Editing a minibinder against a DUF1854 protein

The target is a DUF1854 domain-containing protein from an Armatimonadota bacterium.

Target sequence: MSETTPVIETDSDLILLTPASARLFRSAPESATVRLTVENDPSLSPDRSYRQVRIARAFPFANPDKYIGLRDGADKDIGTFVTLDGIDKESRQIITEELERRYFLPVWKRTVRILDKYGIVEWEMETDRGIRTYLLRNIKDSVQHLSFNRVLVTDPDGNRFEIADTSILDPRSYDVMAKAL

Starting binder: MELVRVFDSPESSELMEKFVKKLAKIEDPKEREKAIKKYAKKLLKAQVKLDMEWAKLVGLGKEWAKFVKSAIQAAYRDLVEAFEENLREYRRRR

The two are predicted to dock like this:
């Protein structure tokens, strides 16, 4: 299975969606299914509707709020929002919810409590996604370096959090991380 | 001079500045147009590589690449336009 950079095609058909012409909605408040209508788009004919829409960021690191790609339930390209400017409030809310769900990664803000129980570190922290607790055994196996002082930590169950800047860790948190830094 | 940017990364800004200076040395308009497309692809490839590494760390690697292919193509077209604008501005100041 290849992990190489995607091939960049410059000669395929490109569909750019006009945000003001797009409406995203859920079939019911609890539905995970997102639907889409595109009506009166100056660049597209005819009007279109989709029973299922998947949403992703093209640049989750470098430009997370632009180049939003949409695909239908058959995994076919719907098009791209270069920007969301002009999209209605309810559609923007749905896009935000779907992107947050797809790219869930809590970012450490401060440590609430650290307990070491028989070689298992129980680490309770405040994150940008609320207070969360992680159980870590072998810190060296749990840490991946994203860039200088920026790390991703994965617990044995596959739950992840990020420390955006390890240089600001308090002494107790630093001690947990030390063997991996 | 502030460059027109598609990405906020230091890496992409560095490449944009470097390539605009190279483009300014090309006299033939057809060669220059071809070089703009080449440099836009190079810059985009470098940035996509960085964002792909991030996507892999959150478990989206291969699926991400397939899923967002056309969105990446939209960014390519914006990069070509950014190179054209930056080159015009660079030449105007010289």
């Amino acid at each position: 299975m290849s992990e190489t950079t995607p091939v960049i095609e410059t000669d395929s058909d490109l569909i750019l969606l006009t945000p003001a012409s797009a409406r995203l909605f859920r079939s019911a408040p609890e539905s995970a299914t997102v639907r889409l209508t595109v009506e009166n788009d100056p660049s597209l004919s005819p009007d279109r509707s989709y029973r299922q829409v998947r949403i992703a960021r093209a640049f989750p690191f470098a430009n997370p709020d632009k180049y939003i790609g949409l695909r239908d339930g058959a995994d076919k390209d719907i098009g791209t929002f270069v920007t969301l400017d002009g999209i209605d409030k309810e559609s923007r809310q749905i896009i935000t919810e779907e992107l947050e769900r797809r790219y869930f990664l809590p970012v450490w803000k401060r440590t609430v409590r650290i307990l070491d129980k028989y070689g298992i570190v129980e680490w309770e922290m405040e994150t940008d996604r609320g207070i969360r607790t992680y159980l870590l055994r072998n810190i060296k196996d749990s840490v991946q370096h994203l860039s200088f002082n920026r790390v991703l930590v994965t617990d044995p169950d596959g739950n992840r959090f990020e420390i955006a800047d390890t240089s600001i860790l308090d002494p107790r948190s630093y001690d947990v991380m030390a063997k991996a830094l | 001079m502030e460059l027109v940017r598609v990405f906020d990364s230091p890496e992409s800004s560095e490449l944009m500045e470097k390539f605009v200076k190279k483009l300014a040395k090309i006299e033939d308009p057809k060669e220059r147009e071809k070089a703009i497309k080449k440099y836009a692809k190079k810059l985009l490839k470098a940035q996509v590589k960085l964002d792909m590494e991030w996507a892999k760390l959150v478990g989206l690697g291969k699926e991400w690449a397939k899923f967002v292919k056309s969105a990446i193509q939209a960014a390519y077209r914006d990069l070509v336009e950014a190179f054209e604008e930056n080159l015009r501005e660079y030449r105007r100041r010289r």

All structures and outcomes here are computed predictions, not measurements.

The binder's Phe67, in its third helix, lies against the target's Arg54, Ile55, Ala56, Gly69 and Arg71. Does the F67Y variant hold on to the target more tightly?

Prediction: Seemingly yes, and it becomes the best design so far. The new ring keeps the target's Ala56, Gly69 and Arg71, while the binder's Ser70 gains a hydrogen bond to Arg71 and its Asp51 loses backbone hydrogen bonds. Tyrosine may suit this partly polar surface, though the contacts don't settle why.

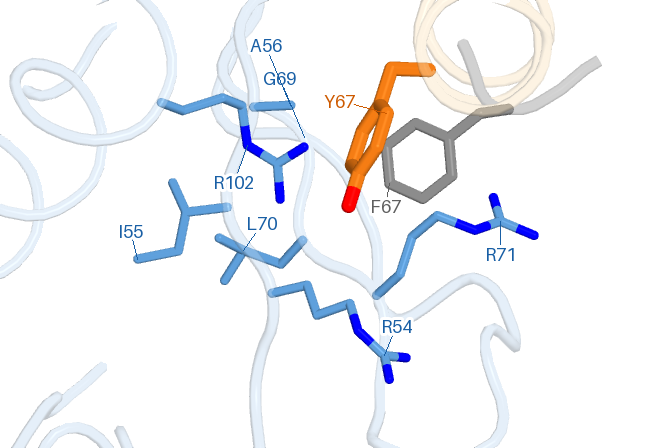
F67Y near the target's Ala56, Gly69 and Arg71, with the old side chain gray, the new one orange and target residues blue. These views use one predicted model apiece and draw its polar contacts as dashes; a bond that most other predictions lack is treated as absent in the text.

On the same helix, the binder's Ala71 only grazes the target's Ala58, Tyr67 and Thr80. Does A71R improve binding?

Prediction: No, it makes binding far worse. The arginine forms a salt bridge with the target's Asp77 and hydrogen bonds to Thr80 and the Gly79 backbone, but also comes close to the target's own Arg71. Repulsion and crowding probably outweigh the new bonds.

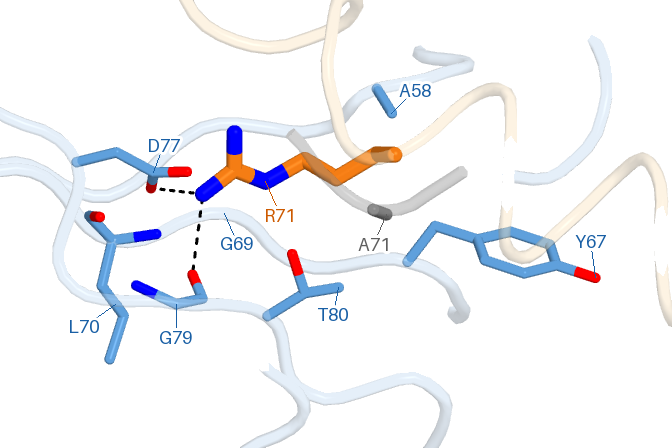
A71R among the target's Ala58, Asp77, Gly79 and Thr80.

Ala55, in the binder's second helix, makes only glancing contact with the target's Phe61. Might the A55S variant be expected to bind more poorly?

Prediction: No; binding should be similar, so alanine stays. Serine just brushes the target's Pro60, and so small a side chain presumably disturbs little.

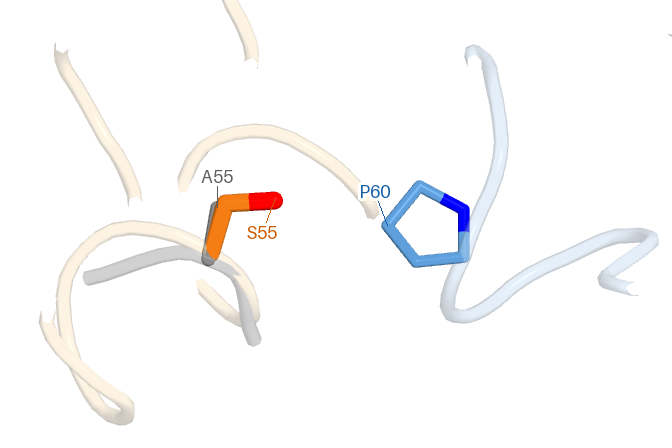
A55S beside the target's Pro60.

A turn earlier, the binder's Asp51 rests against the target's Phe61. Suppose D51E were present. Would this become a poorer binder?

Prediction: No, about as good as before, and the edit is not kept. The longer glutamate touches the target's Phe59 and Phe61 and hydrogen bonds to the backbone of Phe61 and Ala62. Aspartate made those bonds in the starting design, so the extra reach may offer little.

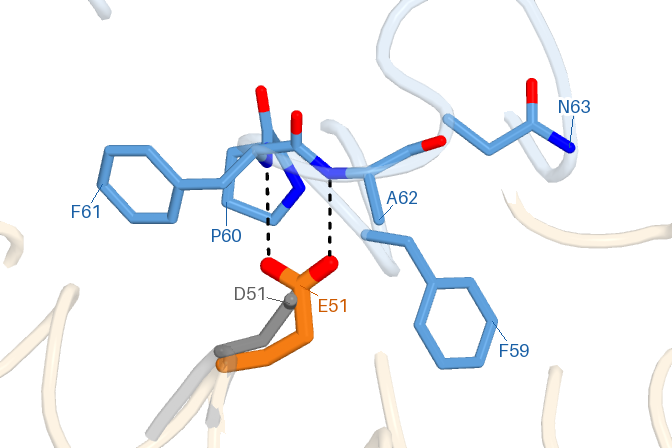
D51E at the target loop holding Phe59, Phe61 and Ala62.

The binder's Tyr67 covers the target's Ala56, Gly69 and Arg71. Does Y67L improve or worsen binding?

Prediction: Neither; it looks neutral, and tyrosine stays. Leucine meets the target's Arg54, Ala56 and Arg71. Neither ring nor hydroxyl seems essential here, which leaves tyrosine's advantage over phenylalanine unexplained.

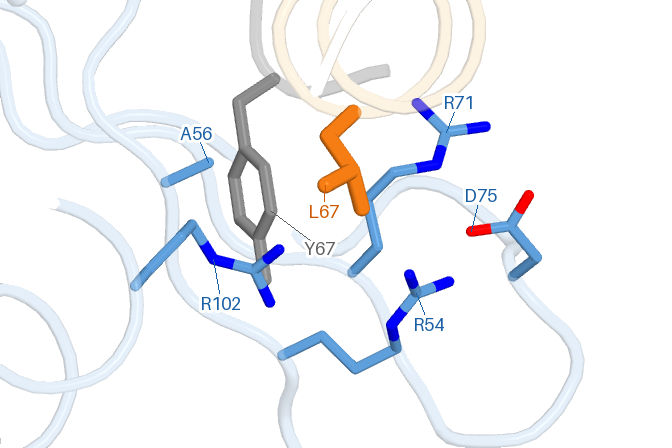
Y67L with the target's Arg54, Ala56 and Arg71.

Ala74, in the binder's third helix, touches the target's Leu14 and Tyr67. Does the A74I variant hold on more tightly?

Prediction: Seemingly not; its grip loosens. Isoleucine adds contacts with the target's Leu16 and Thr80, but the binder's Ser70 loses its hydrogen bond to the target's Arg71. A branched side chain may be too bulky for the helix to sit as before.

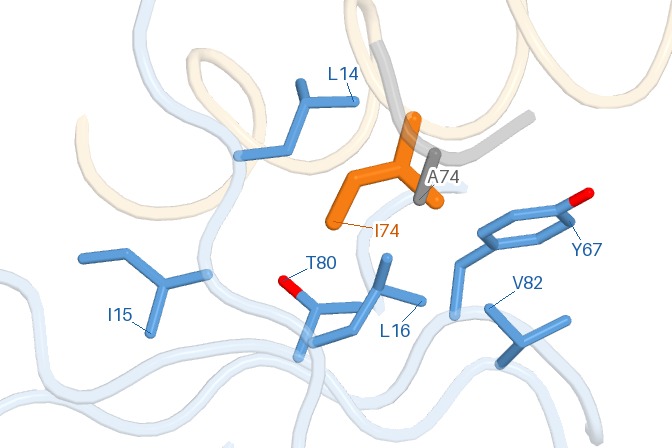
A74I facing the target's Leu14, Leu16, Tyr67 and Thr80.

Leu60, in the loop between the binder's second and third helices, leans on the target's Tyr103. Does L60W improve binding?

Prediction: No, it's roughly neutral, so leucine remains. Tryptophan spreads across the target's Pro60, Phe61, Tyr103 and Leu105. There appears to be room for a large ring, but no reward for it.

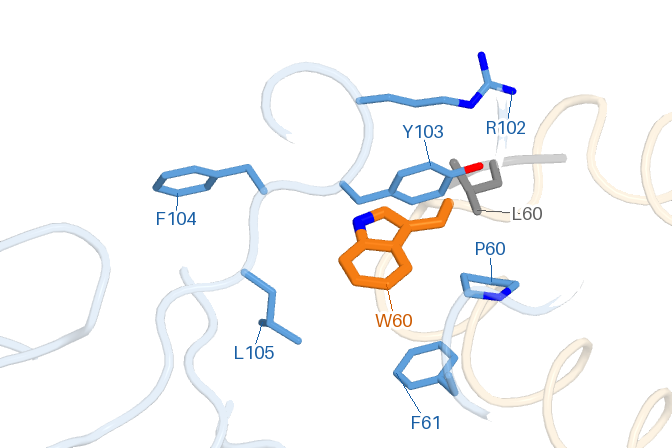
L60W near the target's Pro60, Phe61, Tyr103 and Leu105.

Val68, in the binder's third helix, sits against the target's Ala58. Might the V68S variant be expected to bind more poorly?

Prediction: Yes, poorer binding is expected. Serine makes no lasting contact with the target, and the binder's Ala74 slips off the target's Leu14. Valine likely supplies a nonpolar support that a smaller, polar side chain cannot.

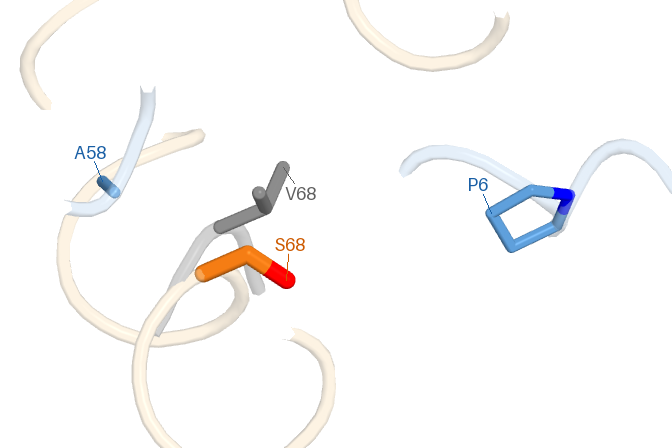
V68S near the target's Pro6 and Ala58.

The binder's Ala55 is still just within reach of the target's Phe61. Suppose A55W were present. Would this become a poorer binder?

Prediction: Yes, a poorer one. Tryptophan presses on the target's Pro60, while hydrogen bonds vanish between the binder's Val58 backbone and the target's Arg160, and between the binder's Trp64 and the target's Ala58 backbone. The large ring may wedge the surfaces apart.

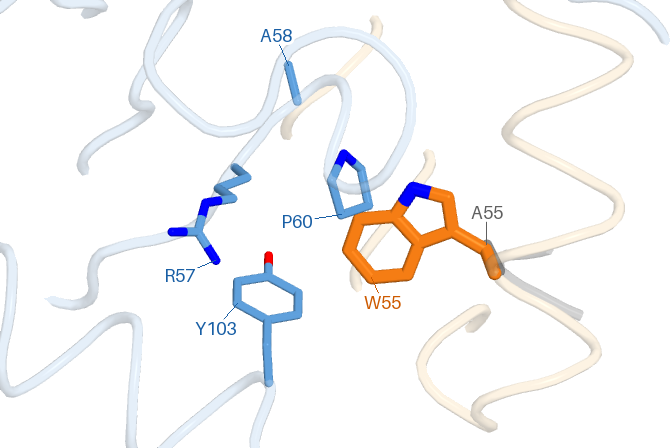
A55W by the target's Ala58, Pro60 and Tyr103.

Next door, the binder's Trp54 lies on the target's Phe61. Does W54I improve or worsen binding?

Prediction: Neither; it looks neutral, and tryptophan is retained. Isoleucine also touches the target's Phe61, suggesting that a smaller hydrophobic group suffices. The bond from the binder's Val58 to the target's Arg160 is lost here too, so that loss alone need not be costly.

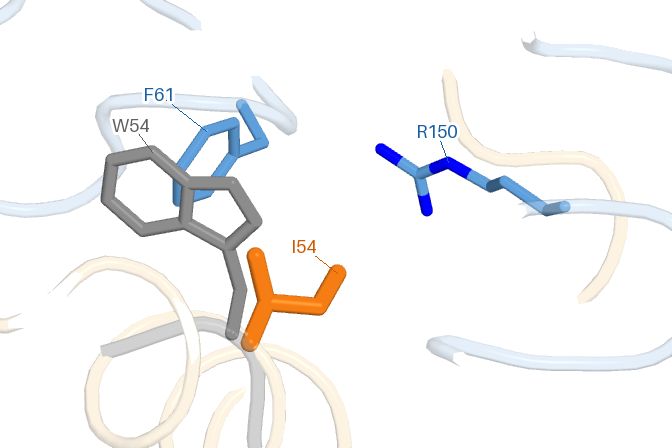
W54I with the target's Phe61 and Arg150.

Back at the binder's Ala55, with its faint touch on the target's Phe61, does the A55I variant hold on more tightly?

Prediction: Seemingly not; its grip loosens. Like tryptophan, isoleucine bears on the target's Pro60. With serine tolerated and both larger residues disfavored, space is the likely constraint.

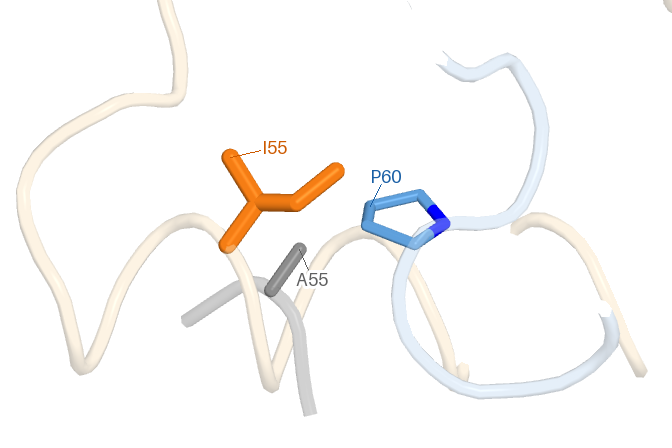
A55I against the target's Pro60.

Met52, in the binder's second helix, contacts Thr4 and Thr5 near the target's N-terminus. Does M52H improve binding?

Prediction: No, it makes binding worse. Histidine hydrogen bonds to the target's Thr4 backbone and touches Thr5 and Pro6, while the binder's Ala74 loses the target's Leu14. Flexible, nonpolar methionine may fit more easily, but the contacts give no clear cause.

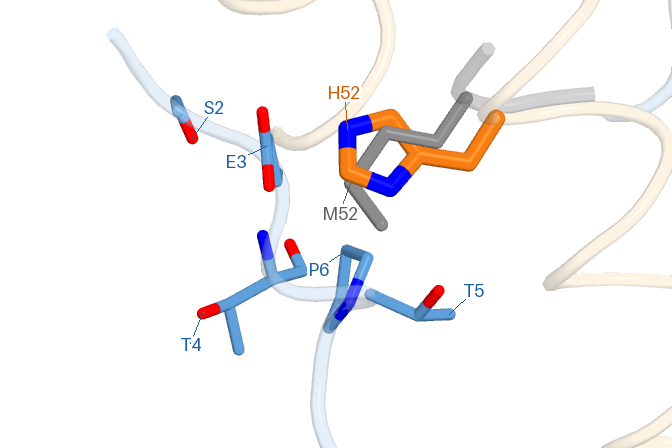
M52H alongside the target's Thr4, Thr5 and Pro6.

The binder's loop residue Leu60 still rests on the target's Tyr103. Might the L60F variant be expected to bind more poorly?

Prediction: No; binding should be similar, and leucine again stays. Phenylalanine contacts the target's Arg102 as well as Tyr103. As with tryptophan, a ring seems to add little to what leucine provides.

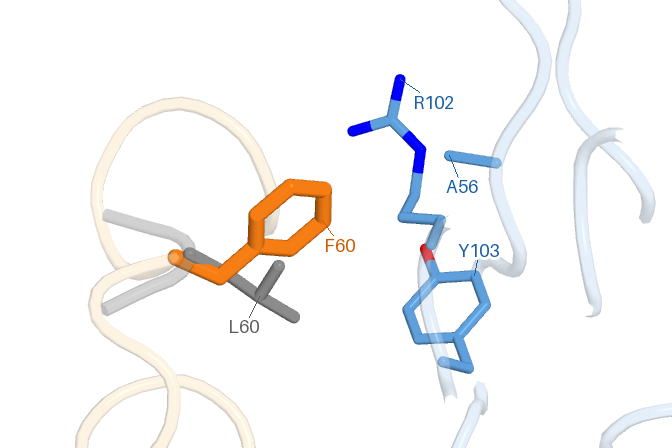
L60F next to the target's Arg102 and Tyr103.

Gln73, in the binder's third helix, touches the target's Thr10 and Leu14 and hydrogen bonds to the Thr10 backbone. Suppose Q73E were present. Would this become a poorer binder?

Prediction: No, about as good as before, and glutamine is kept. Glutamate has a similar shape and retains both contacts without the hydrogen bond, which suggests that bond matters little.

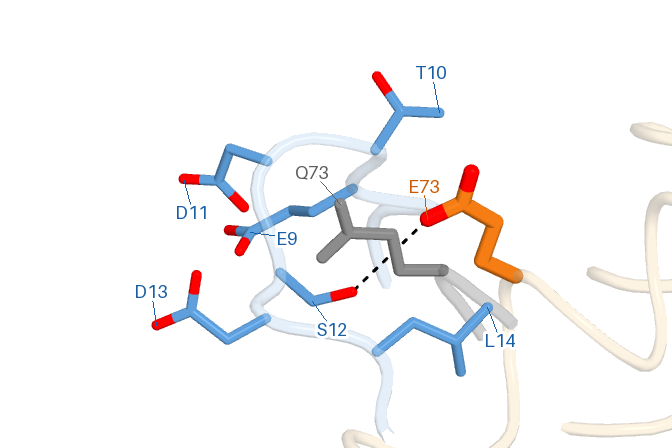
Q73E by the target's Thr10 and Leu14.

A turn away, the binder's Ser70 hydrogen bonds to the target's Arg71 and Asp77. Does S70M improve or worsen binding?

Prediction: It improves binding, and the edit is kept. Methionine gives up both hydrogen bonds and lies along the target's Arg71, Asp77 and Gly79. Glycine leaves space that a long, flexible side chain can fill, and that fit may be worth more than polar bonds competing with water.

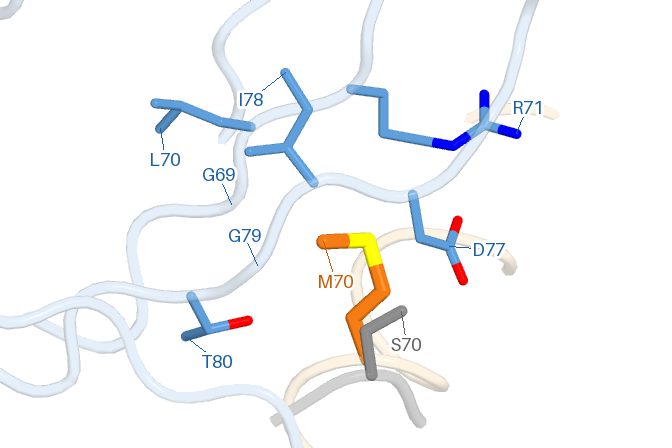
S70M over the target's Arg71, Asp77 and Gly79.

The best design overall is F67Y/S70M, predicted to bind far better than the start, with a confidently modelled interface.

Final binder: MELVRVFDSPESSELMEKFVKKLAKIEDPKEREKAIKKYAKKLLKAQVKLDMEWAKLVGLGKEWAKYVKMAIQAAYRDLVEAFEENLREYRRRR

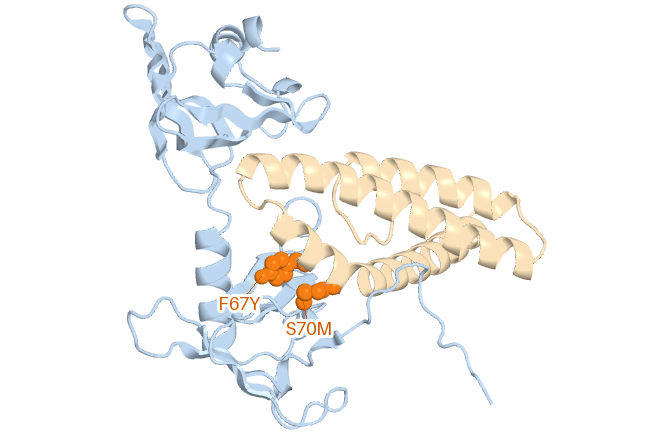
The final complex, with the target pale blue, the binder pale orange and the side chains changed by F67Y/S70M as orange spheres.

The predictions favor a binder whose third helix covers the target surface around Ala56, Gly69, Arg71 and Gly79, with tyrosine or leucine at binder position 67 and methionine at 70. They also favor nonpolar valine over serine at 68, and small residues at 55, 71 and 74.

Around that core, the model has the binder's Glu63 forming salt bridges with the target's Arg54 and Arg102, Phe7 and Ala75 meeting the target's Phe59, and Asp78 hydrogen bonding to the target's Tyr67, though none of these was varied. Binder positions 54 and 60 accepted each hydrophobic replacement tried, and 51 and 73 tolerate glutamate.

The predictions argue against bulk at binder positions 55 and 74, histidine at 52 and, above all, arginine at 71, close to the target's own Arg71. Extra contacts and hydrogen bonds often come with no predicted gain, so a side chain's fit to the available space looks like the better guide.